Engineer: The target is the PF03932 family protein CutC from Aliivibrio fischeri.

Target sequence: MSIQIEVCIDNLESLHNAITGGADRIELCSSLALGGLTPSFGFMKKAAEISPIPVYAMIRPRQGDFLYDNDDIAAMISDIQAAKLAGLQGVVFGVLKANGDIDMPLSARLMKIANDNDLGVTFHRAIDQCSNYKKAIENIAELGCERILTSGLAANAYDGINVLADMVKLANGRFDILAGAGVTAENAKEIIEKTGVKEVHLSGKSTRPSKMKLILDGVKMGAGDLDDFIVPVTDAKKIDAVKQRIK

Starting minibinder: MTVADLTDEERRALRRYAARALRNKGAYINDIADDFAEEVVGGSTDLEQRRRGWRLRRLLRRVIRELRR

This is the structural model for those sequences.
Amino acid sequence: MSIQIEVCIDNLESLHNAITGGADRIELCSSLALGGLTPSFGFMKKAAEISPIPVYAMIRPRQGDFLYDNDDIAAMISDIQAAKLAGLQGVVFGVLKANGDIDMPLSARLMKIANDNDLGVTFHRAIDQCSNYKKAIENIAELGCERILTSGLAANAYDGINVLADMVKLANGRFDILAGAGVTAENAKEIIEKTGVKEVHLSGKSTRPSKMKLILDGVKMGAGDLDDFIVPVTDAKKIDAVKQRIK
Amino acid sequence: MTVADLTDEERRALRRYAARALRNKGAYINDIADDFAEEVVGGSTDLEQRRRGWRLRRLLRRVIRELRR
């Protein structure tokens, strides 16, 4: 059983740590604190230069839902083209209609851009907000995505085990199920064994202190619960621990 | 990448793996594509060869999807 480990990152330090920890694929994001947004072109380009493993860019133009207007879709199309230009191997997206179905016309449009640029596609956790996941699985198979990233309609993959197992059965080898949200060294093997997923996704989240010598209280750049002098990073040891537990 | 970009050896291998996928429609598309890429460029430490393997994998996956349609 060759289980693939995808690590999501939002900075280049974490890229190096994910590679050192033994990741098999990178999901490249900006702003993981917001669930991951489209990374900048310069970040994509540098990641492509550094990475010896496939890199897939998140294509998500804003935080919030996956209900996109024409301007959002135009931005996403341009960002898919930018991922190709940067030298990446794939992209990650998800588009819904207001009723909780996959927006098949818009998704097919994005798929065409990705295919024309020789990019692989992951359909992301938008599927966890679908009203009918069995219909969504058939839609994703029709689109031609390589995989879906899902927590099994739950807050985390462990709580979603039963749905994840059903998704693996329904996908029937047409694409892979990538189990994400809350995957750890402690639960990865059980998730894999109970669901039959062949891929797991985690950030390996940790922190390091800023190397600034001057630390000022009361001056914040972002939301109030973010600390400007703590750098979120992937911990290579957490990635390696998952790898060792799943062999 | 298209079939036109393949070497003769790559094209012959692609035909063998596509035929395998047709004989076994229950087999995982991604597993067949991984096996193909491993045969053609497997074991290479050269990054350029590994990147070609990723493109070959995607090409075969696309071919299998078309054939199983």

Analyst: Every structure and binding outcome here is a prediction, computed rather than measured.

Engineer: Binder W54 rests against target P52, I53, P54 and Q89, and binder R62 forms a salt bridge with target D118. Should I expect W54S+R62T to boost binding?

Analyst: No, expect a decline. S54 only grazes target Q89, and T62 has no lasting contact. Losing either the broad aromatic surface or the charge pair could explain it.

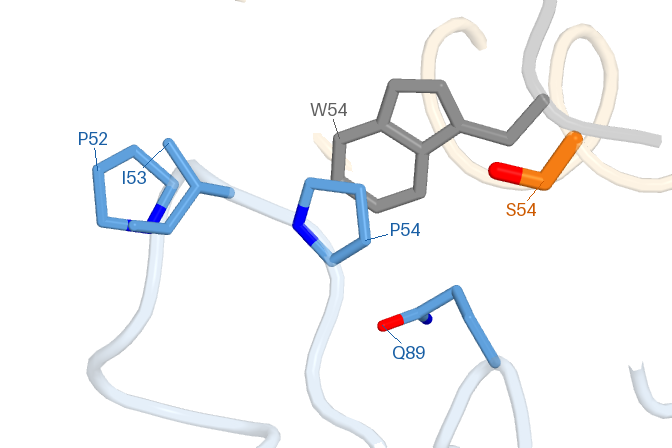
W54S beside target P52, I53, P54 and Q89, with the old side chain gray, the new one orange and target residues blue. Here and below, any dashes link polar atoms that lie close in one sampled model; the text goes by what most predictions agree on, which may be fewer bonds.

Engineer: Binder M1 hydrogen-bonds to target D118, Y28 touches target G173 and K198, and R50 grazes target P52. Binder R58 engages target Q89, D118, L119 and E146. Does M1Y+Y28K+R50W+R58I reduce binding?

Analyst: Yes, predicted binding falls. W50 gains packing, but I58 loses the backbone hydrogen bonds and the salt bridges to target D118 and E146, while K28 puts positive charge near target K198. Poorer electrostatics may outweigh the gain.

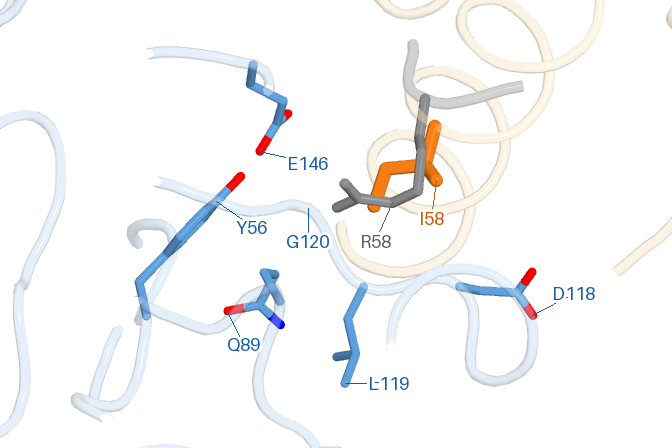
R58I near target Q89, D118, L119, G120 and E146.

Engineer: Binder Y28 lies against target G173 and K198, while R55 brushes target D118. Is Y28R+R55S a stronger binder than the start?

Analyst: Yes, it is predicted slightly stronger and becomes the working design. R28 keeps that loop's packing and adds a salt bridge to target D176, a plausible benefit, though S55 may contribute.

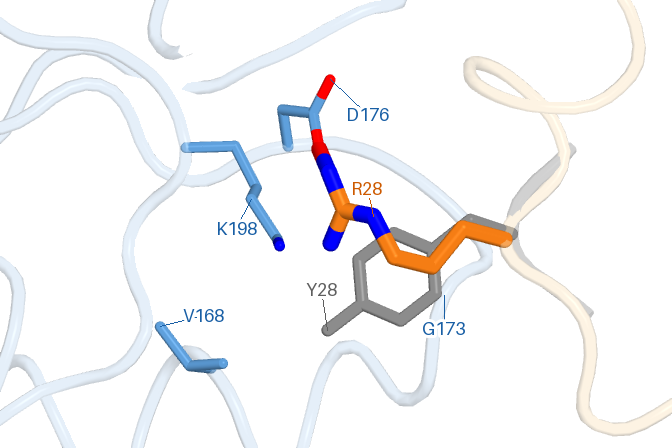
Y28R with target V168, G173, D176 and K198.

Engineer: Given those contacts of binder R28, how's binding affected by R28Q?

Analyst: Negatively, in the prediction. Q28 touches only target G173. The shorter, neutral side chain probably suffers from losing both the target D176 salt bridge and the K198 packing.

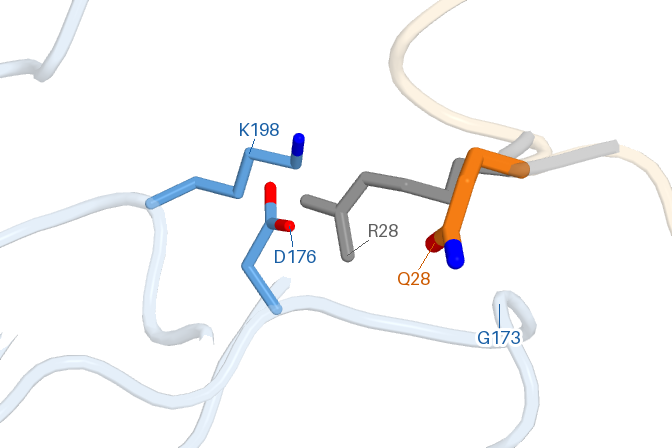
R28Q with target G173, D176 and K198.

Engineer: Binder R15 and L22 in helix 1 and F36 in helix 2 make no lasting target contact. Should I expect R15E+L22R+F36Y to boost binding?

Analyst: Yes, a boost is predicted, and all three join the working design. The new residues also stay off the target, so contacts don't explain the gain.

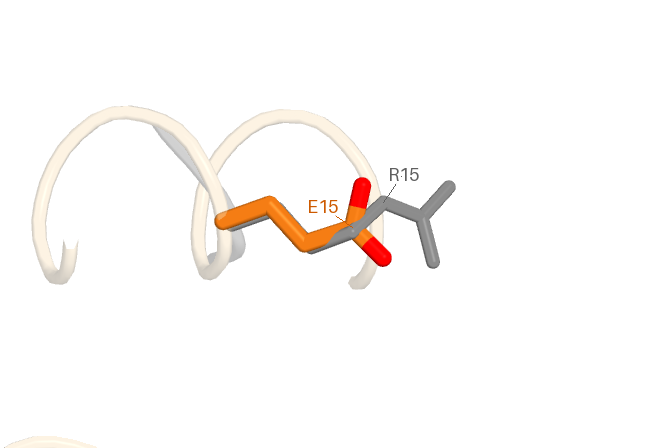
R15E, with no target residue close enough to draw.

Engineer: Binder R28 pairs with target D176. R61, in binder helix 3, leans on target E146 and hydrogen-bonds to the backbone of G144, C145 and R174. Does R28L+R61H reduce binding?

Analyst: Yes, predicted binding drops sharply. L28 retains only target G173, and H61 scarcely reaches the target. Both likely lack arginine's reach and charge, though their shares of the loss are unclear.

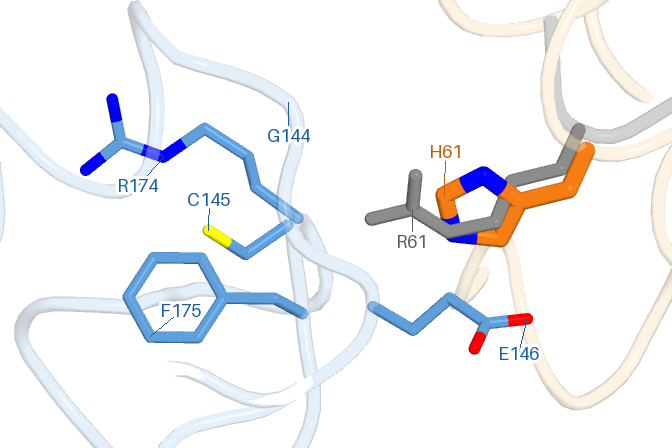
R61H near target G144, C145, E146 and R174.

Engineer: Binder R28 pairs with target D176, I29 contacts target G173 and R174, R51 bonds to the target backbone at A48 and G87, and S55 brushes target D118. Is R28Y+I29V+R51H+S55R stronger than the working design?

Analyst: No, it is predicted far weaker. V29 keeps its contacts and R55 meets target D118, but Y28 loses the salt bridge and H51 the backbone bonds. Those losses probably dominate.

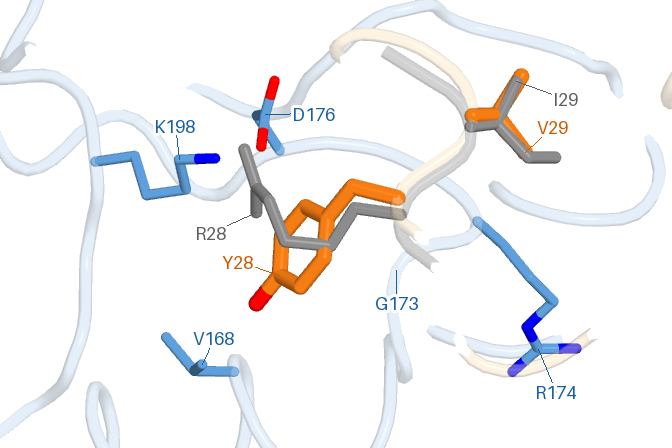
R28Y+I29V near target G173, R174, D176 and K198.

Engineer: Binder F36's replacement, Y36, sits off the interface, as does G43. Binder R65 touches target G144 and bonds to the backbone of A141 and E142. How's binding affected by Y36F+G43D+R65A?

Analyst: Negatively, by prediction. None of the new residues holds the target. The lost R65 contacts may matter, but this trial can't separate them from the other mutations.

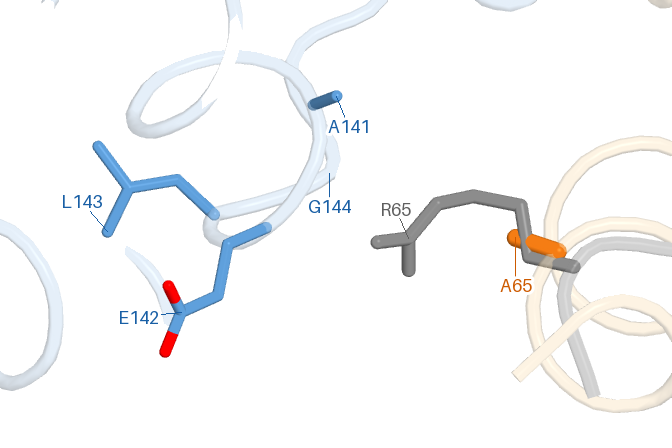
R65A near target A141, E142, L143 and G144.

Engineer: With binder R65 making those same contacts, should I expect R65V alone to boost binding?

Analyst: Yes, a boost is expected, and the working design takes V65. It only skims target G144, while binder R69 picks up the bond to target E142's backbone. That handover may make R65 dispensable, though it doesn't fully explain a gain.

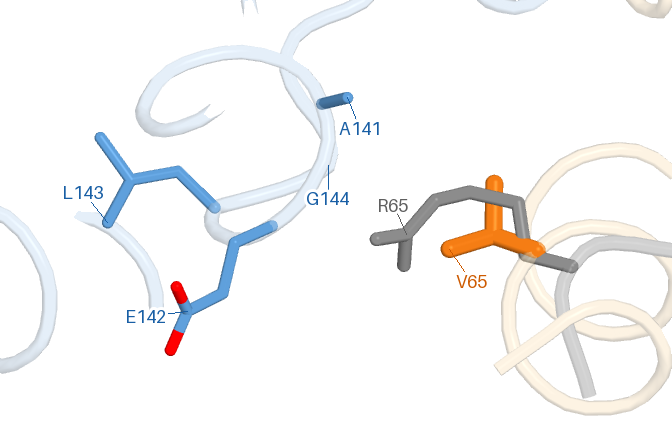
R65V near target A141, E142, L143 and G144.

Engineer: Binder I32 has no lasting target contact, S55 now hydrogen-bonds to target D118, and R57 pairs with target E146 near the positive R147. Does I32L+S55R+R57A reduce binding?

Analyst: No, predicted binding holds, and the working design stays. L32 and A57 are off the target, and R55 grazes its D118. Binder R61 trades its backbone bonds for a salt bridge to target E146. That, with less repulsion from target R147, may offset the losses.

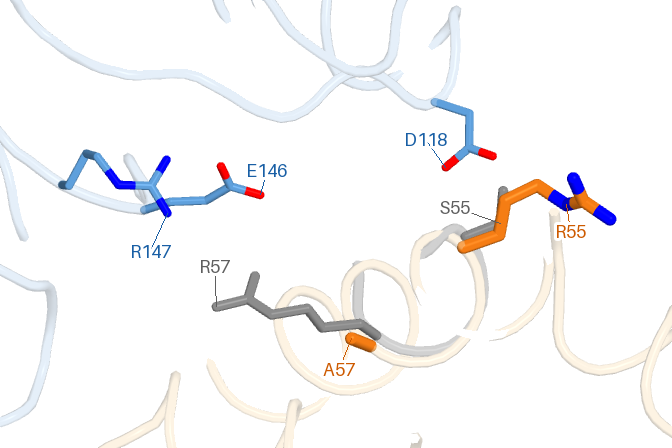
R57A+S55R with target D118, E146 and R147.

Engineer: V40, in binder helix 2, has no stable target contact. Is V40M stronger than the working design?

Analyst: No, it is predicted equivalent and isn't kept. M40 doesn't engage the target either, which probably explains the indifference.

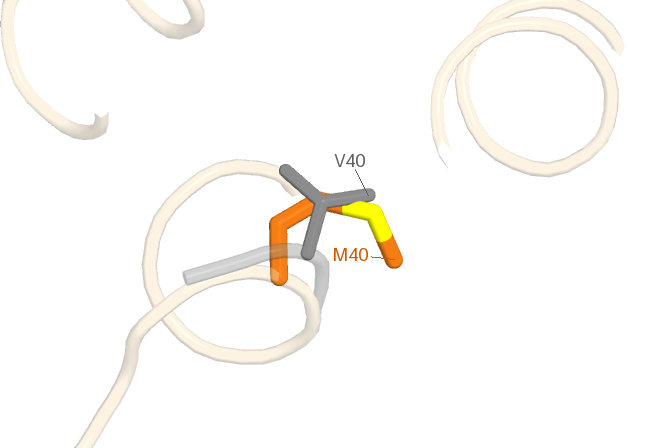
V40M, with no target residue close enough to draw.

Engineer: Binder L14 and Q49 are off the interface, and V65 skims target G144. How's binding affected by L14F+Q49E+V65R?

Analyst: Negatively, as modelled. F14 and E49 stay off the target, while R65 regains target G144 and the A141 backbone. Binder I29 and R62 lose some packing, which might contribute. The result agrees with the earlier preference for valine, without isolating it.

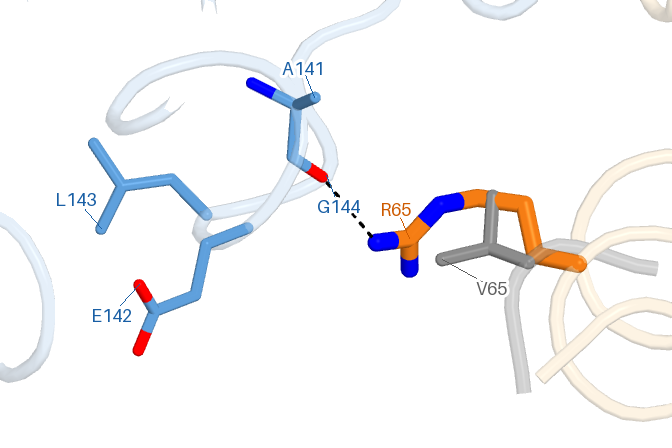
V65R near target A141, E142, L143 and G144.

Engineer: R51, in binder helix 3, hydrogen-bonds to target A48's backbone. Should I expect R51S to boost binding?

Analyst: No, expect a decline. S51 loses touch with the target, and binder W54 shifts from target P52, I53 and P54 toward Y56 and Q89. The long arginine seems to anchor this end of the helix.

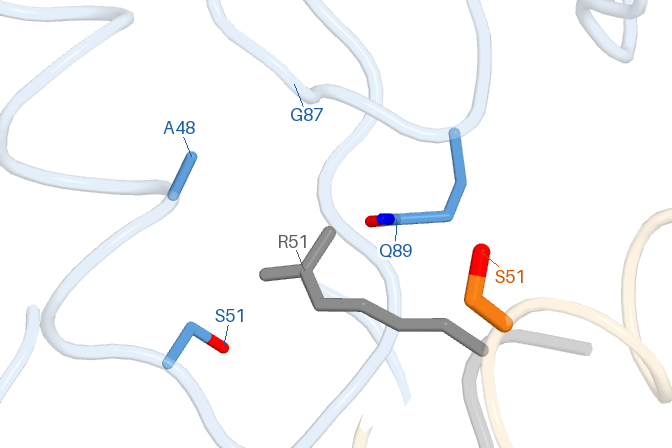
R51S near target A48, S51, G87 and Q89.

Engineer: Binder L14, A18, V40 and E48 all lack lasting target contacts. Does L14F+A18L+V40M+E48A reduce binding?

Analyst: No, predicted binding rises slightly, and all four enter the working design. None gains a target contact. Larger hydrophobic side chains might steady the binder's helices, but that is conjecture.

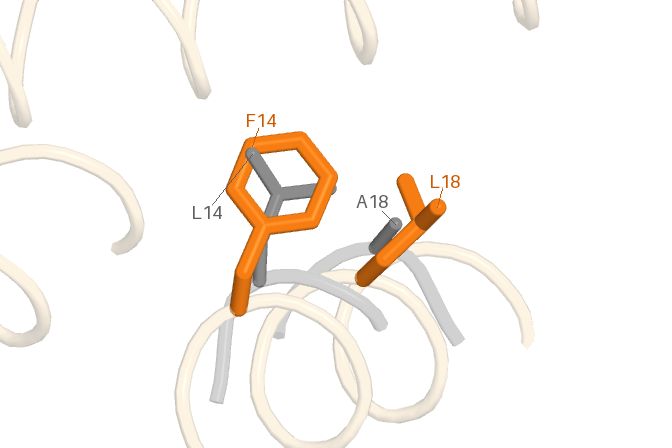
L14F+A18L, with no target residue close enough to draw.

Engineer: Binder M1 grazes target D118, D31 touches the target's own M1, R62 pairs with target D118, and R69 bonds to target E142's backbone. Is M1H+D31I+R62H+R69A stronger than the working design?

Analyst: No, it is predicted far weaker. The binder can't be placed reliably, so its new contacts are unknown. Removing several polar anchors together may be the cause.

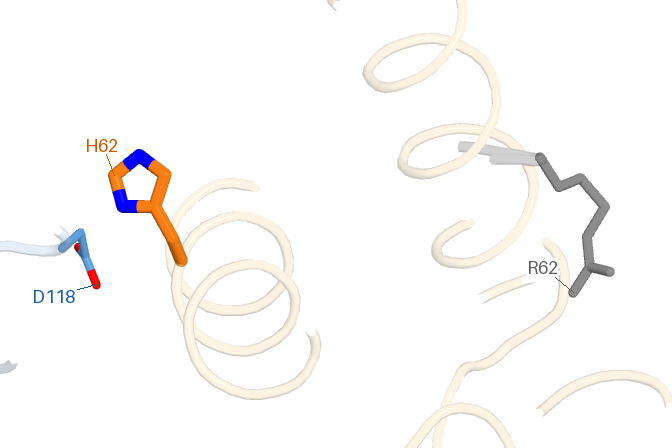
R62H near target D118, with the old binder laid onto the new pose.

Engineer: Binder R23 and K25 don't hold the target, while R51 bonds to the target backbone at A48 and G87. How's binding affected by R23K+K25P+R51P?

Analyst: Negatively, the prediction says. K23 and P51 are off the target, and P25 brushes its N172. Binder D46 gains contacts with target P52 and I53, but R50 and W54 lose theirs with P52. Proline can't donate arginine's hydrogen bonds and may distort helix 3.

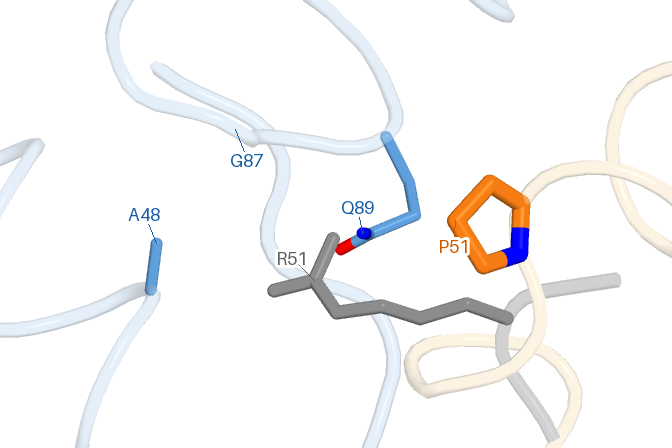
R51P near target A48, G87 and Q89.

Engineer: Which design is best overall?

Analyst: The working design, carrying L14F+R15E+A18L+L22R+Y28R+F36Y+V40M+E48A+R55S+R65V. It is predicted to bind far better than the start, with a confidently modelled interface.

Final sequence: MTVADLTDEERRAFERYLARARRNKGARINDIADDYAEEMVGGSTDLAQRRRGWSLRRLLRRVIVELRR

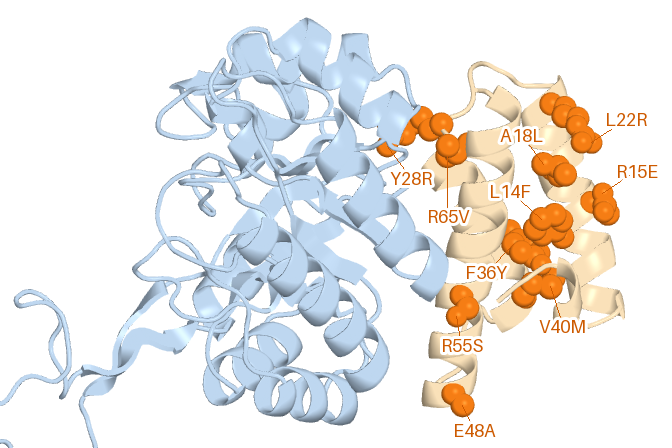
The final complex, with the target pale blue, the binder pale orange and side chains that differ from the start as orange spheres.

Engineer: What does this target want from a binder?

Analyst: The predictions favor long, positive side chains that reach its acidic residues and exposed backbone. Binder R28 pairs with target D176, and binder R58 and R62 with target D118, while binder R50, R51, R61 and R69 hydrogen-bond to the target backbone. They also favor a large aromatic at binder 54, over target P52, I53, P54 and Q89. Binder I29 adds packing on target R174, and N30 hydrogen-bonds to target E146 and D176.

Single mutations argue against shortening binder R28 or R51, whereas the case for W54, R58, R61 and R62 rests on combined mutations. Arginine isn't favored everywhere: valine does better at binder 65, and R57 appears replaceable. Positions off the interface are also worth varying, since they can raise predicted binding without touching the target.